User: The target is UniProt O27280: MDSMNVPEVLEIKRIVEESESVKTFIFSWDFRREVRPGQFVMVWDFRDEKPMSVSLIDPVRSEIGISIRRVGEFTDRVHGLSEGDLLGIRGPYGRGFELMGRDILLVGGGIGMAPLAALADEATARGMRVDALVAARTADELLFLDRLEAAGVNISTCTDDGSCGFKGFAHERLLTLEENHDMAAVCGPEPMMFQVMRILDERDVPAQLSLERYMKCAVGICGQCCLDDTGFRVCAEGPVFWSQELSRVREFGRYRRDPAGRRVPW

The starting antibody Fv, numbered sequentially along each chain, is: VH: QVQLVQSGAEVKKPGSSVKVSCKASGGTFRSYGISWVRQAPGQGLEWMGRIIPVFGRANYAQKFQGRVTITADKSTSTAYMELSSLRSEDTAVYYCARDDQYEGHFDPWGQGTAVTVSS VL: DIQMTQSPSSLSASVGDRVTITCRASQSISSYLSWYQQKPGKAPKLLIYAASSLQSGVPSRFSGSGSGTDFTLTITSLQPEDFATYYCQQSDDTPRTFGQGTKVEIK

The two are predicted to dock like this:
């Protein structure tokens, strides 16, 4: 009997308000079903089912946390729930991050920090030195700063409007940071990830990138899900990819498609 | 480093109300909670309630429900606790503290505000 | 409400002694427990969170252990600045509740 393919109905144990638009929902979890940073779960509100980031993995307390940005009708309904309310959870699914070396750089934009927060906890528990570049449009949208600080992560921030930290884009801030990491993990808007990947490749830093796009289209997990109608299957080969895997994908970071299938710039 | 600075000591008559302020500086008025904890002379610590200032959402201990109001002004990075219908047993030092939403511990604490209720 | 019971309510000790304070919760609180030190006229100071995690800037002679209902704060080699009152606090449920305190006095 494979319980991963049937949602388990779980009670919301605690809700953490991360920002105006982002909440983390915490559930009790049986860790005989292992969860790795970078994997995703399907969240069922009894009407619809959507993929969501796992941002907290705590085997000691038998808890997971799932961070959800309010972006539409489904997520509006979920944000309206309270502690004690029920959600269906199935998974986890996908390939998670692999840690290597002693020093890791995390580069996260917006909700992309969610899987990286889980990875930061694992990396610090292994005794790695963790640097995080946390990016957002404005200071109020910077996620997980206090949690990362408490975990011993060295934080740099950037905001488009300069309201906190460096004024500018994540890749611009990255050019001003130390270059000597053993690996990097990147998650956020695809244009940001492309620019960051290019810099890390020039620095010869092995990088893993989690494609944020898959979180909108992964229901059913059939290989049709993510970058393009006919491309690379995020649900089977990802959502976490090495930079070498993505460097061969023409679409990545250069364009997207509108509902009519036309190429539009990012 | 976040610092919490509270308003000064107050002497009040029974039946009146008191409003204590707690201003955050050196950090931001982010998604953290601000909790209020009181300590009567020679006694232990008692949690009164909290607010998440960015969202204005407050929770109260049942003992204080109906007498306490906790609010926040994001523009001034200040939280407020108002206790009404004061009695002599409300004489205490009132602390604010930053409340971690994940763990629920308190750090840092304000310096405390002594409130004396006497006729 | 979750009741927190500390033991002992007071103790006398000498500099260099090992001191142990216990805290019992009326129901399981997993590891949602913190320890505070308070000196007269001062605000409490966080020592330990998550049952066993040492707060930044707190000397390593302080340690915490336990999960579920039974928790322990240990001070190895007591120092003059450690004479204070110590409180545990649970954060598993609302309202947050504290133990009644343990006063550590110089012998």
């Amino acid at each position: 009997m494979d319980s991963m393919n049937v949602p388990e109905v779980l009670e919301i144990k605690r809700i953490v308000e991360e920002s105006e638009s982002v909440k983390t929902f915490i559930f009790s979890w049986d860790f005989r079903r292992e969860v790795r940073p970078g994997q995703f779960v399907m969240v069922w509100d009894f009407r619809d089912e959507k993929p969501m980031s796992v941002s907290l993995i705590d085997p000691v307390r038998s808890e997971i946390g799932i961070s959800i940005r309010r972006v539409g009708e489904f997520t509006d309904r979920v944000h309206g729930l309270s502690e004690g309310d029920l959600l269906g959870i199935r998974g986890p699914y996908g390939r998670g991050f692999e840690l290597m070396g002693r020093d890791i750089l995390l580069v996260g934009g917006g909700i992309g920090m969610a899987p990286l927060a889980a990875l930061a906890d694992e990396a610090t528990a292994r005794g790695m030195r963790v640097d995080a570049l946390v990016a957002a449009r404005t200071a109020d949208e910077l996620l997980f700063l206090d949690r990362l600080e408490a975990a011993g992560v060295n934080i740099s921030t950037c905001t488009d409007d300069g309201s906190c930290g460096f004024k500018g884009f994540a890749h611009e801030r990255l050019l001003t940071l130390e270059e000597n990491h053993d690996m990097a993990a990147v998650c956020g808007p695809e244009p940001m990830m492309f620019q960051v990947m290019r810099i890390l490749d020039e620095r010869d830093v092995p990088a893993q990138l989690s494609l944020e796009r898959y979180m909108k289209c992964a229901v059913g997990i059939c290989g049709q899900c993510c970058l393009d109608d006919t491309g690379f299957r995020v649900c089977a080969e990802g959502p976490v990819f090495w930079s070498q895997e993505l460097s061969r994908v023409r679409e990545f970071g250069r364009y997207r498609r509108d509902p009519a299938g036309r190429r539009v710039p990012w | 480093q976040v610092q919490l600075v509270q308003s000064g000591a107050e002497v009040k008559k029974p039946g009146s109300s008191v409003k204590v302020s707690c201003k955050a500086s050196g950090g931001t008025f982010r998604s953290y909670g601000i909790s209020w904890v009181r300590q009567a002379p020679g006694q232990g610590l008692e949690w009164m309630g909290r607010i998440i200032p960015v969202f204005g959402r407050a929770n109260y201990a049942q003992k204080f429900q109906g007498r306490v109001t906790i609010t926040a002004d994001k523009s001034t990075s200040t939280a407020y606790m108002e206790l009404s219908s004061l009695r002599s047993e409300d004489t205490a030092v009132y602390y604010c503290a930053r409340d971690d939403q994940y763990e629920g511990h308190f750090d840092p604490w304000g310096q405390g505000t002594a409130v004396t209720v006497s006729s | 409400d979750i009741q927190m019971t500390q033991s002992p309510s007071s103790l006398s000790a000498s500099v260099g002694d090992r001191v142990t304070i216990t805290c019992r919760a009326s129901q399981s609180i997993s590891s949602y427990l913190s320890w505070y030190q308070q000196k007269p006229g001062k605000a409490p100071k966080l020592l330990i969170y998550a049952a066993s995690s040492l707060q930044s800037g707190v000397p390593s002679r302080f340690s915490g252990s336990g999960s579920g209902t039974d928790f322990t704060l240990t001070i190895t080699s007591l120092q003059p600045e450690d004479f204070a009152t110590y409180y545990c606090q649970q954060s598993d449920d609302t309202p947050r509740t504290f133990g009644q305190g343990t006063k550590v006095e110089i012998k």

Expert: All structures and binding outcomes here are predictions, with no experimental measurements behind them.

User: What does heavy-chain V54R/R57Y do?

Expert: V54 has no stable contact, while R57 forms a salt bridge with target E17. The design ties with the baseline in silico and is not kept. R54 pairs with target D140 but Y57 holds nothing, so one salt bridge probably just replaces another.

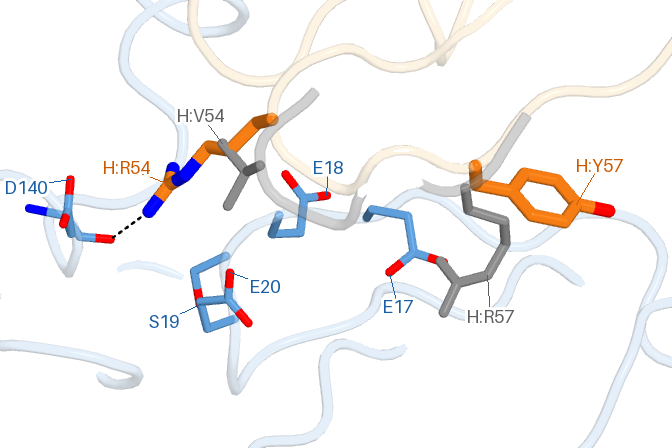
Heavy-chain V54R/R57Y near target E17 and D140, with old side chains gray, new ones orange and target residues blue. Throughout, dashed lines are the polar contacts of just the one model drawn; the discussion ignores those that don't recur across predictions.

User: And heavy-chain R30G?

Expert: R30 grazes target L142, L145, D146 and C164. The substitution is predicted to impair binding. Glycine loses those contacts, and heavy-chain Y32 stops packing against target D146, perhaps because the loop loosens.

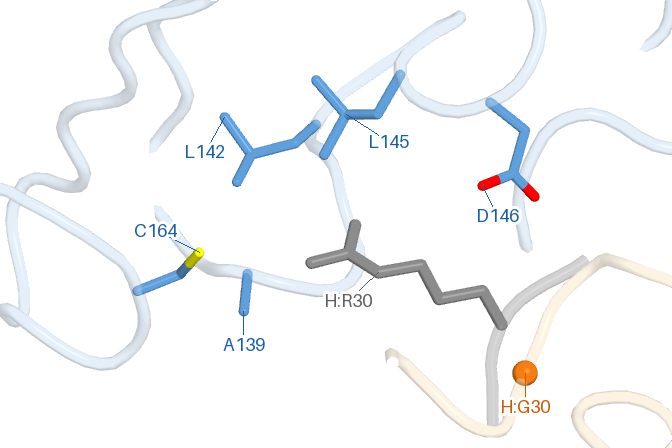
Heavy-chain R30G near target L142, L145 and D146.

User: What about heavy-chain Y32H?

Expert: Y32 lies against target D146 and hydrogen-bonds to it. Histidine comes out slightly ahead in the prediction and joins the baseline. It makes the same contacts, leaving the small gain unexplained.

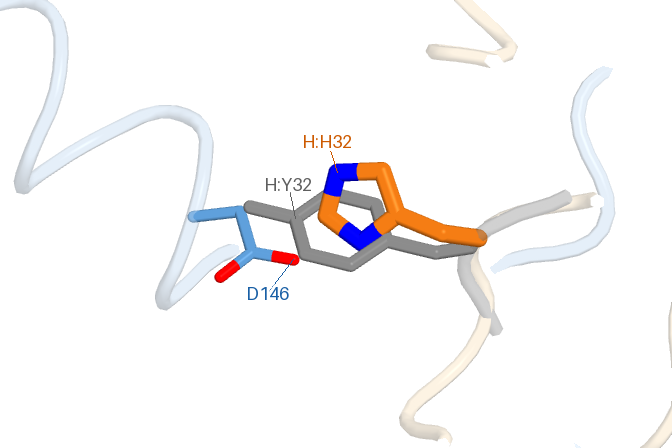
Heavy-chain Y32H beside target D146.

User: How does heavy-chain R30N/H32K with light-chain D92A fare?

Expert: R30 brushes target L145, H32 hydrogen-bonds to target D146, and D92 forms a salt bridge with target K13. The design underperforms badly in silico. K32 pairs with D146, but N30 and A92 only skim the target. Losing the K13 bridge may be costly, though no substitution is isolated.

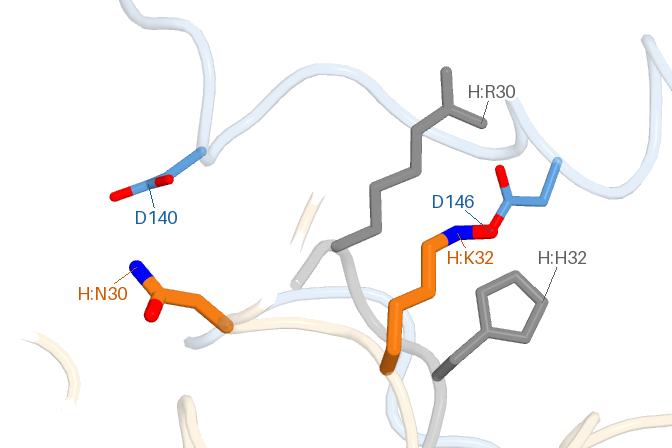
Heavy-chain R30N/H32K near target D140 and D146, with the old binder overlaid on the new pose.

User: And heavy-chain H32Y/V54R/D100H?

Expert: H32 bonds to target D146; V54 and D100 lack stable contacts. Predicted binding is about unchanged, so the baseline stays. The pose shifts: R54 hydrogen-bonds to the target backbone at E18, D140 and L142, Y32 keeps only packing, and H100 grazes target D146 and A150. Lost packing against target E17 and I26 may offset the gains.

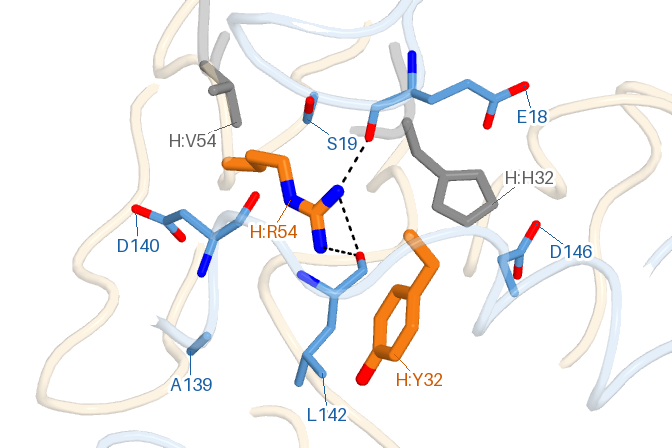
Heavy-chain H32Y/V54R near target E18, D140, L142 and D146.

User: What about heavy-chain H32Y/V54R/D100V?

Expert: Of the old residues, again only H32 holds the target, at D146. This is computed to be neutral and is set aside. Y32 rests against D146, R54 bonds to the backbone of target E18 and D140, and V100 finds no partner. The new bonds may merely compensate for the one H32 made.

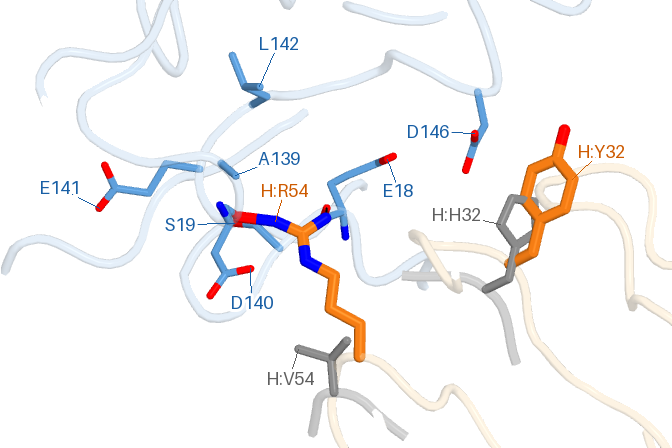
Heavy-chain H32Y/V54R near target E18, S19, D140 and D146.

User: And heavy-chain H32Y/V54R/D100A?

Expert: The contact at stake is still H32 with target D146. This design slightly outperforms the baseline in silico and replaces it. Y32 packs against D146, and R54 makes both a backbone hydrogen bond and a salt bridge to target D140. A100 has no stable contact, yet it alone distinguishes this design from the previous two, so its small size may help indirectly.

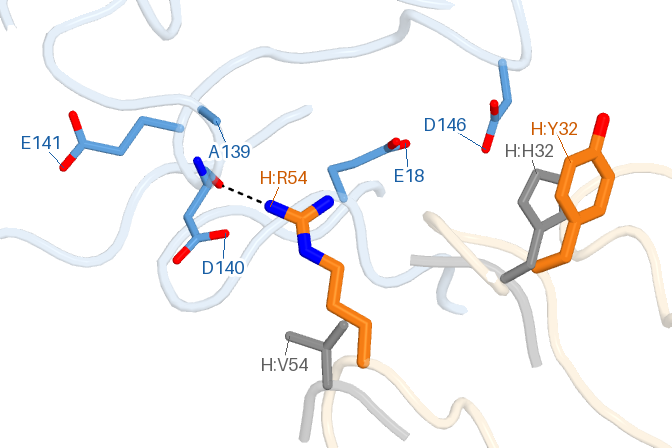
Heavy-chain H32Y/V54R near target D140 and D146.

User: What does heavy-chain Q101H do?

Expert: Q101 sits against target V16 and hydrogen-bonds to the backbone of target E17. Histidine is computed to be strongly unfavorable. No reliable pose emerges, so its contacts are unknown. Possibly the ring cannot reproduce the bond made by glutamine's flexible side chain.

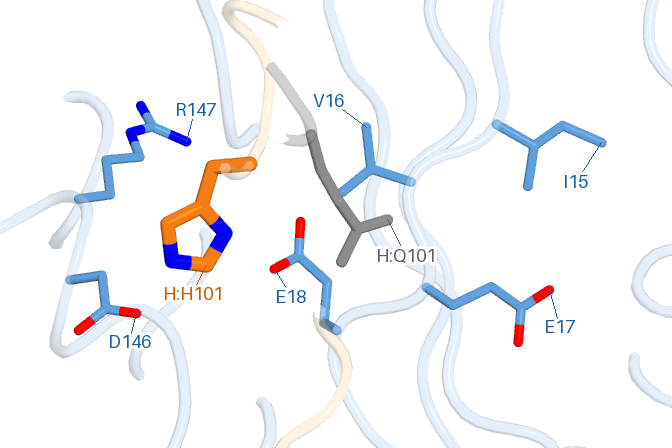
Heavy-chain Q101H near target V16 and E17.

User: How about heavy-chain A100Y?

Expert: A100 has no lasting contact. Tyrosine comes out behind in the prediction. It reaches target A150, but heavy-chain S31 and Y32 lose contacts with target D146, suggesting that its bulk displaces a more useful interaction.

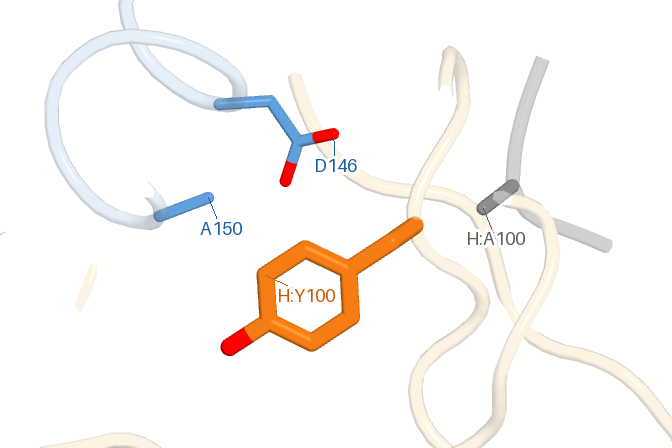
Heavy-chain A100Y near target D146 and A150.

User: And heavy-chain E103D with light-chain S31W?

Expert: Both old residues hold target R61, E103 by a salt bridge and S31 by hydrogen bonds. The prediction is level, and the baseline stands. The shorter D103 loses the bridge, while W31 lies against target R61 and E63 and bonds to E63, plausibly making up the loss.

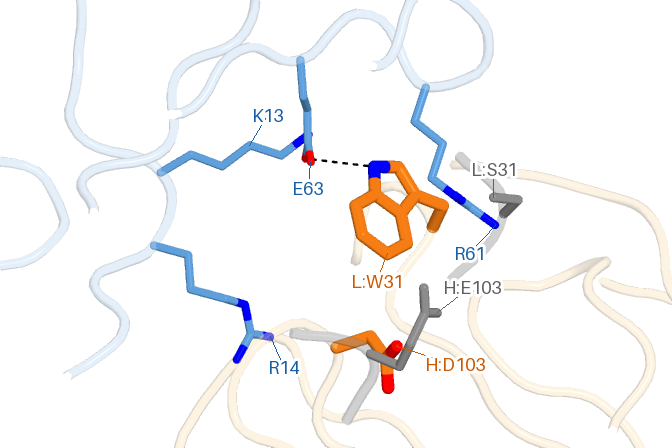
Heavy-chain E103D and light-chain S31W near target R14, R61 and E63.

User: What about heavy-chain D99V/A100D?

Expert: Neither old residue has a stable target contact. The pair is predicted to improve binding and becomes the baseline. The new residues have none either, so contacts do not explain the gain. Moving the charge and adding valine might settle the loop carrying heavy-chain Q101 and Y102.

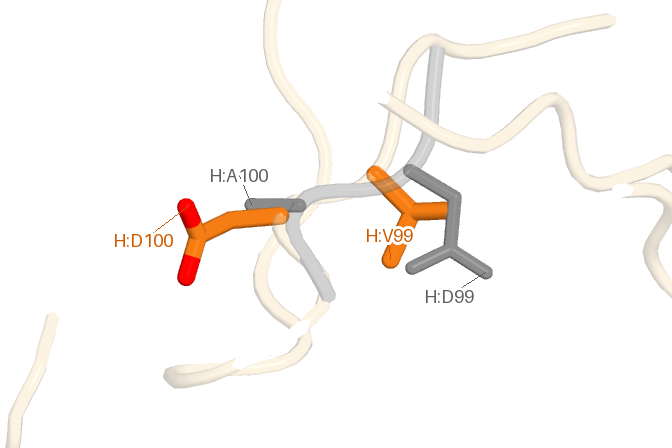
Heavy-chain D99V/A100D, with no target residue close enough to draw.

User: How does heavy-chain F55T with light-chain T94D fare?

Expert: F55 spreads across target E17, S19 and E20; T94 has no regular partner. The design falls far behind in the prediction. T55 reaches only E17, D94 gains nothing, and heavy-chain R30 loses salt bridges to target D146 and E149. Removing the broad aromatic face is a likely cause, though T94D may contribute.

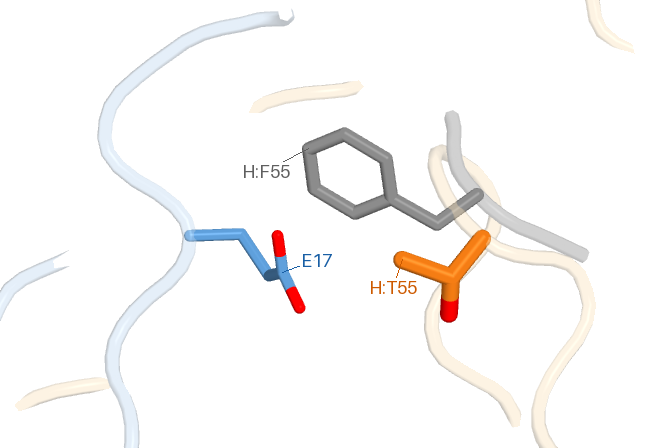
Heavy-chain F55T beside target E17, with the old binder overlaid on the new pose.

User: And heavy-chain V99D with light-chain Y32H?

Expert: V99 lacks stable contacts, whereas Y32 packs against target R14, R61 and E63, hydrogen-bonding to R14 and E63. The combination underperforms in silico. H32 retains contact with R61 and E63 but not R14, D99 finds no partner, and light-chain S31 loses its bonds to R61. The shorter ring, the restored loop charge or both could be responsible.

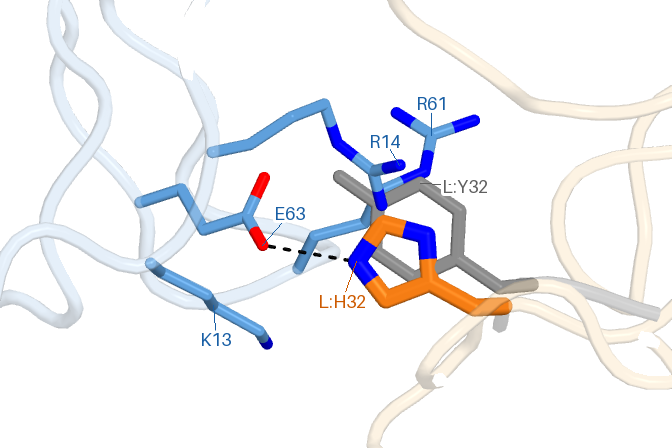
Light-chain Y32H near target R14, R61 and E63.

User: What does light-chain S30N/S31N do?

Expert: S30 brushes target R61, and S31 hydrogen-bonds to it. Computed binding hardly moves, so the baseline remains. Both asparagines rest against R61, N31 bonds to it, and N30 bonds to the target backbone at V60 and R61. Such polar contacts may only replace bonds to water.

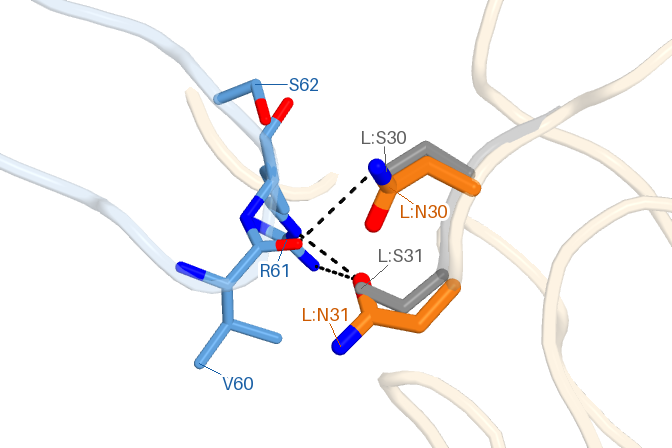
Light-chain S30N/S31N near target V60, R61 and S62.

User: Which design is best overall?

Expert: The one carrying heavy-chain V54R/D99V, with heavy-chain Y32 and D100 restored along the way. It comes out far ahead of the start in the prediction: VH: QVQLVQSGAEVKKPGSSVKVSCKASGGTFRSYGISWVRQAPGQGLEWMGRIIPRFGRANYAQKFQGRVTITADKSTSTAYMELSSLRSEDTAVYYCARVDQYEGHFDPWGQGTAVTVSS VL: DIQMTQSPSSLSASVGDRVTITCRASQSISSYLSWYQQKPGKAPKLLIYAASSLQSGVPSRFSGSGSGTDFTLTITSLQPEDFATYYCQQSDDTPRTFGQGTKVEIK

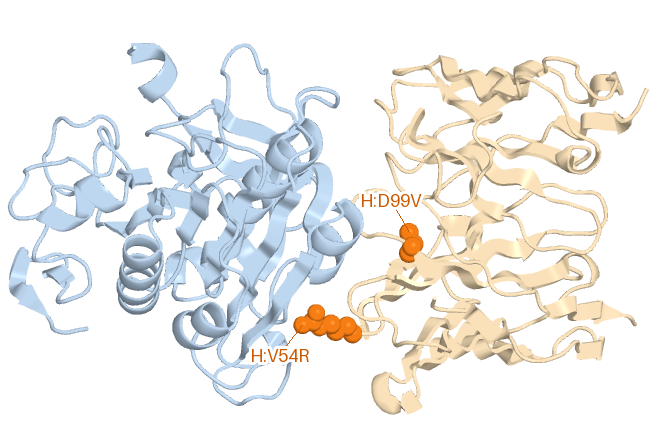
The final complex, with the target pale blue, the binder pale orange and side chains differing from the start as orange spheres.

User: What does this target want from a binder?

Expert: The predictions favor heavy-chain arginines facing its acidic residues: R30 at target D146 and E149, R54 at target D140, and R57 at target E17. They also favor aromatic heavy-chain F55 over target E17, S19 and E20, and heavy-chain Q101 bonding to the target backbone. Heavy-chain Y102, never varied, packs among target V16, I26, L56 and R147. Tyrosine or histidine suits heavy-chain position 32, and valine appears preferable to aspartate at 99.

On the light chain, the favored design keeps Y32 against target R14, R61 and E63, and acidic D92 opposite target K13, although both were only changed alongside other residues. Light-chain positions 30 and 31 look tolerant.

The predictions argue against glycine at heavy-chain 30, tyrosine at 100, histidine at 101 and probably a small side chain at 55, and against gaining a new contact at the expense of those to target D146.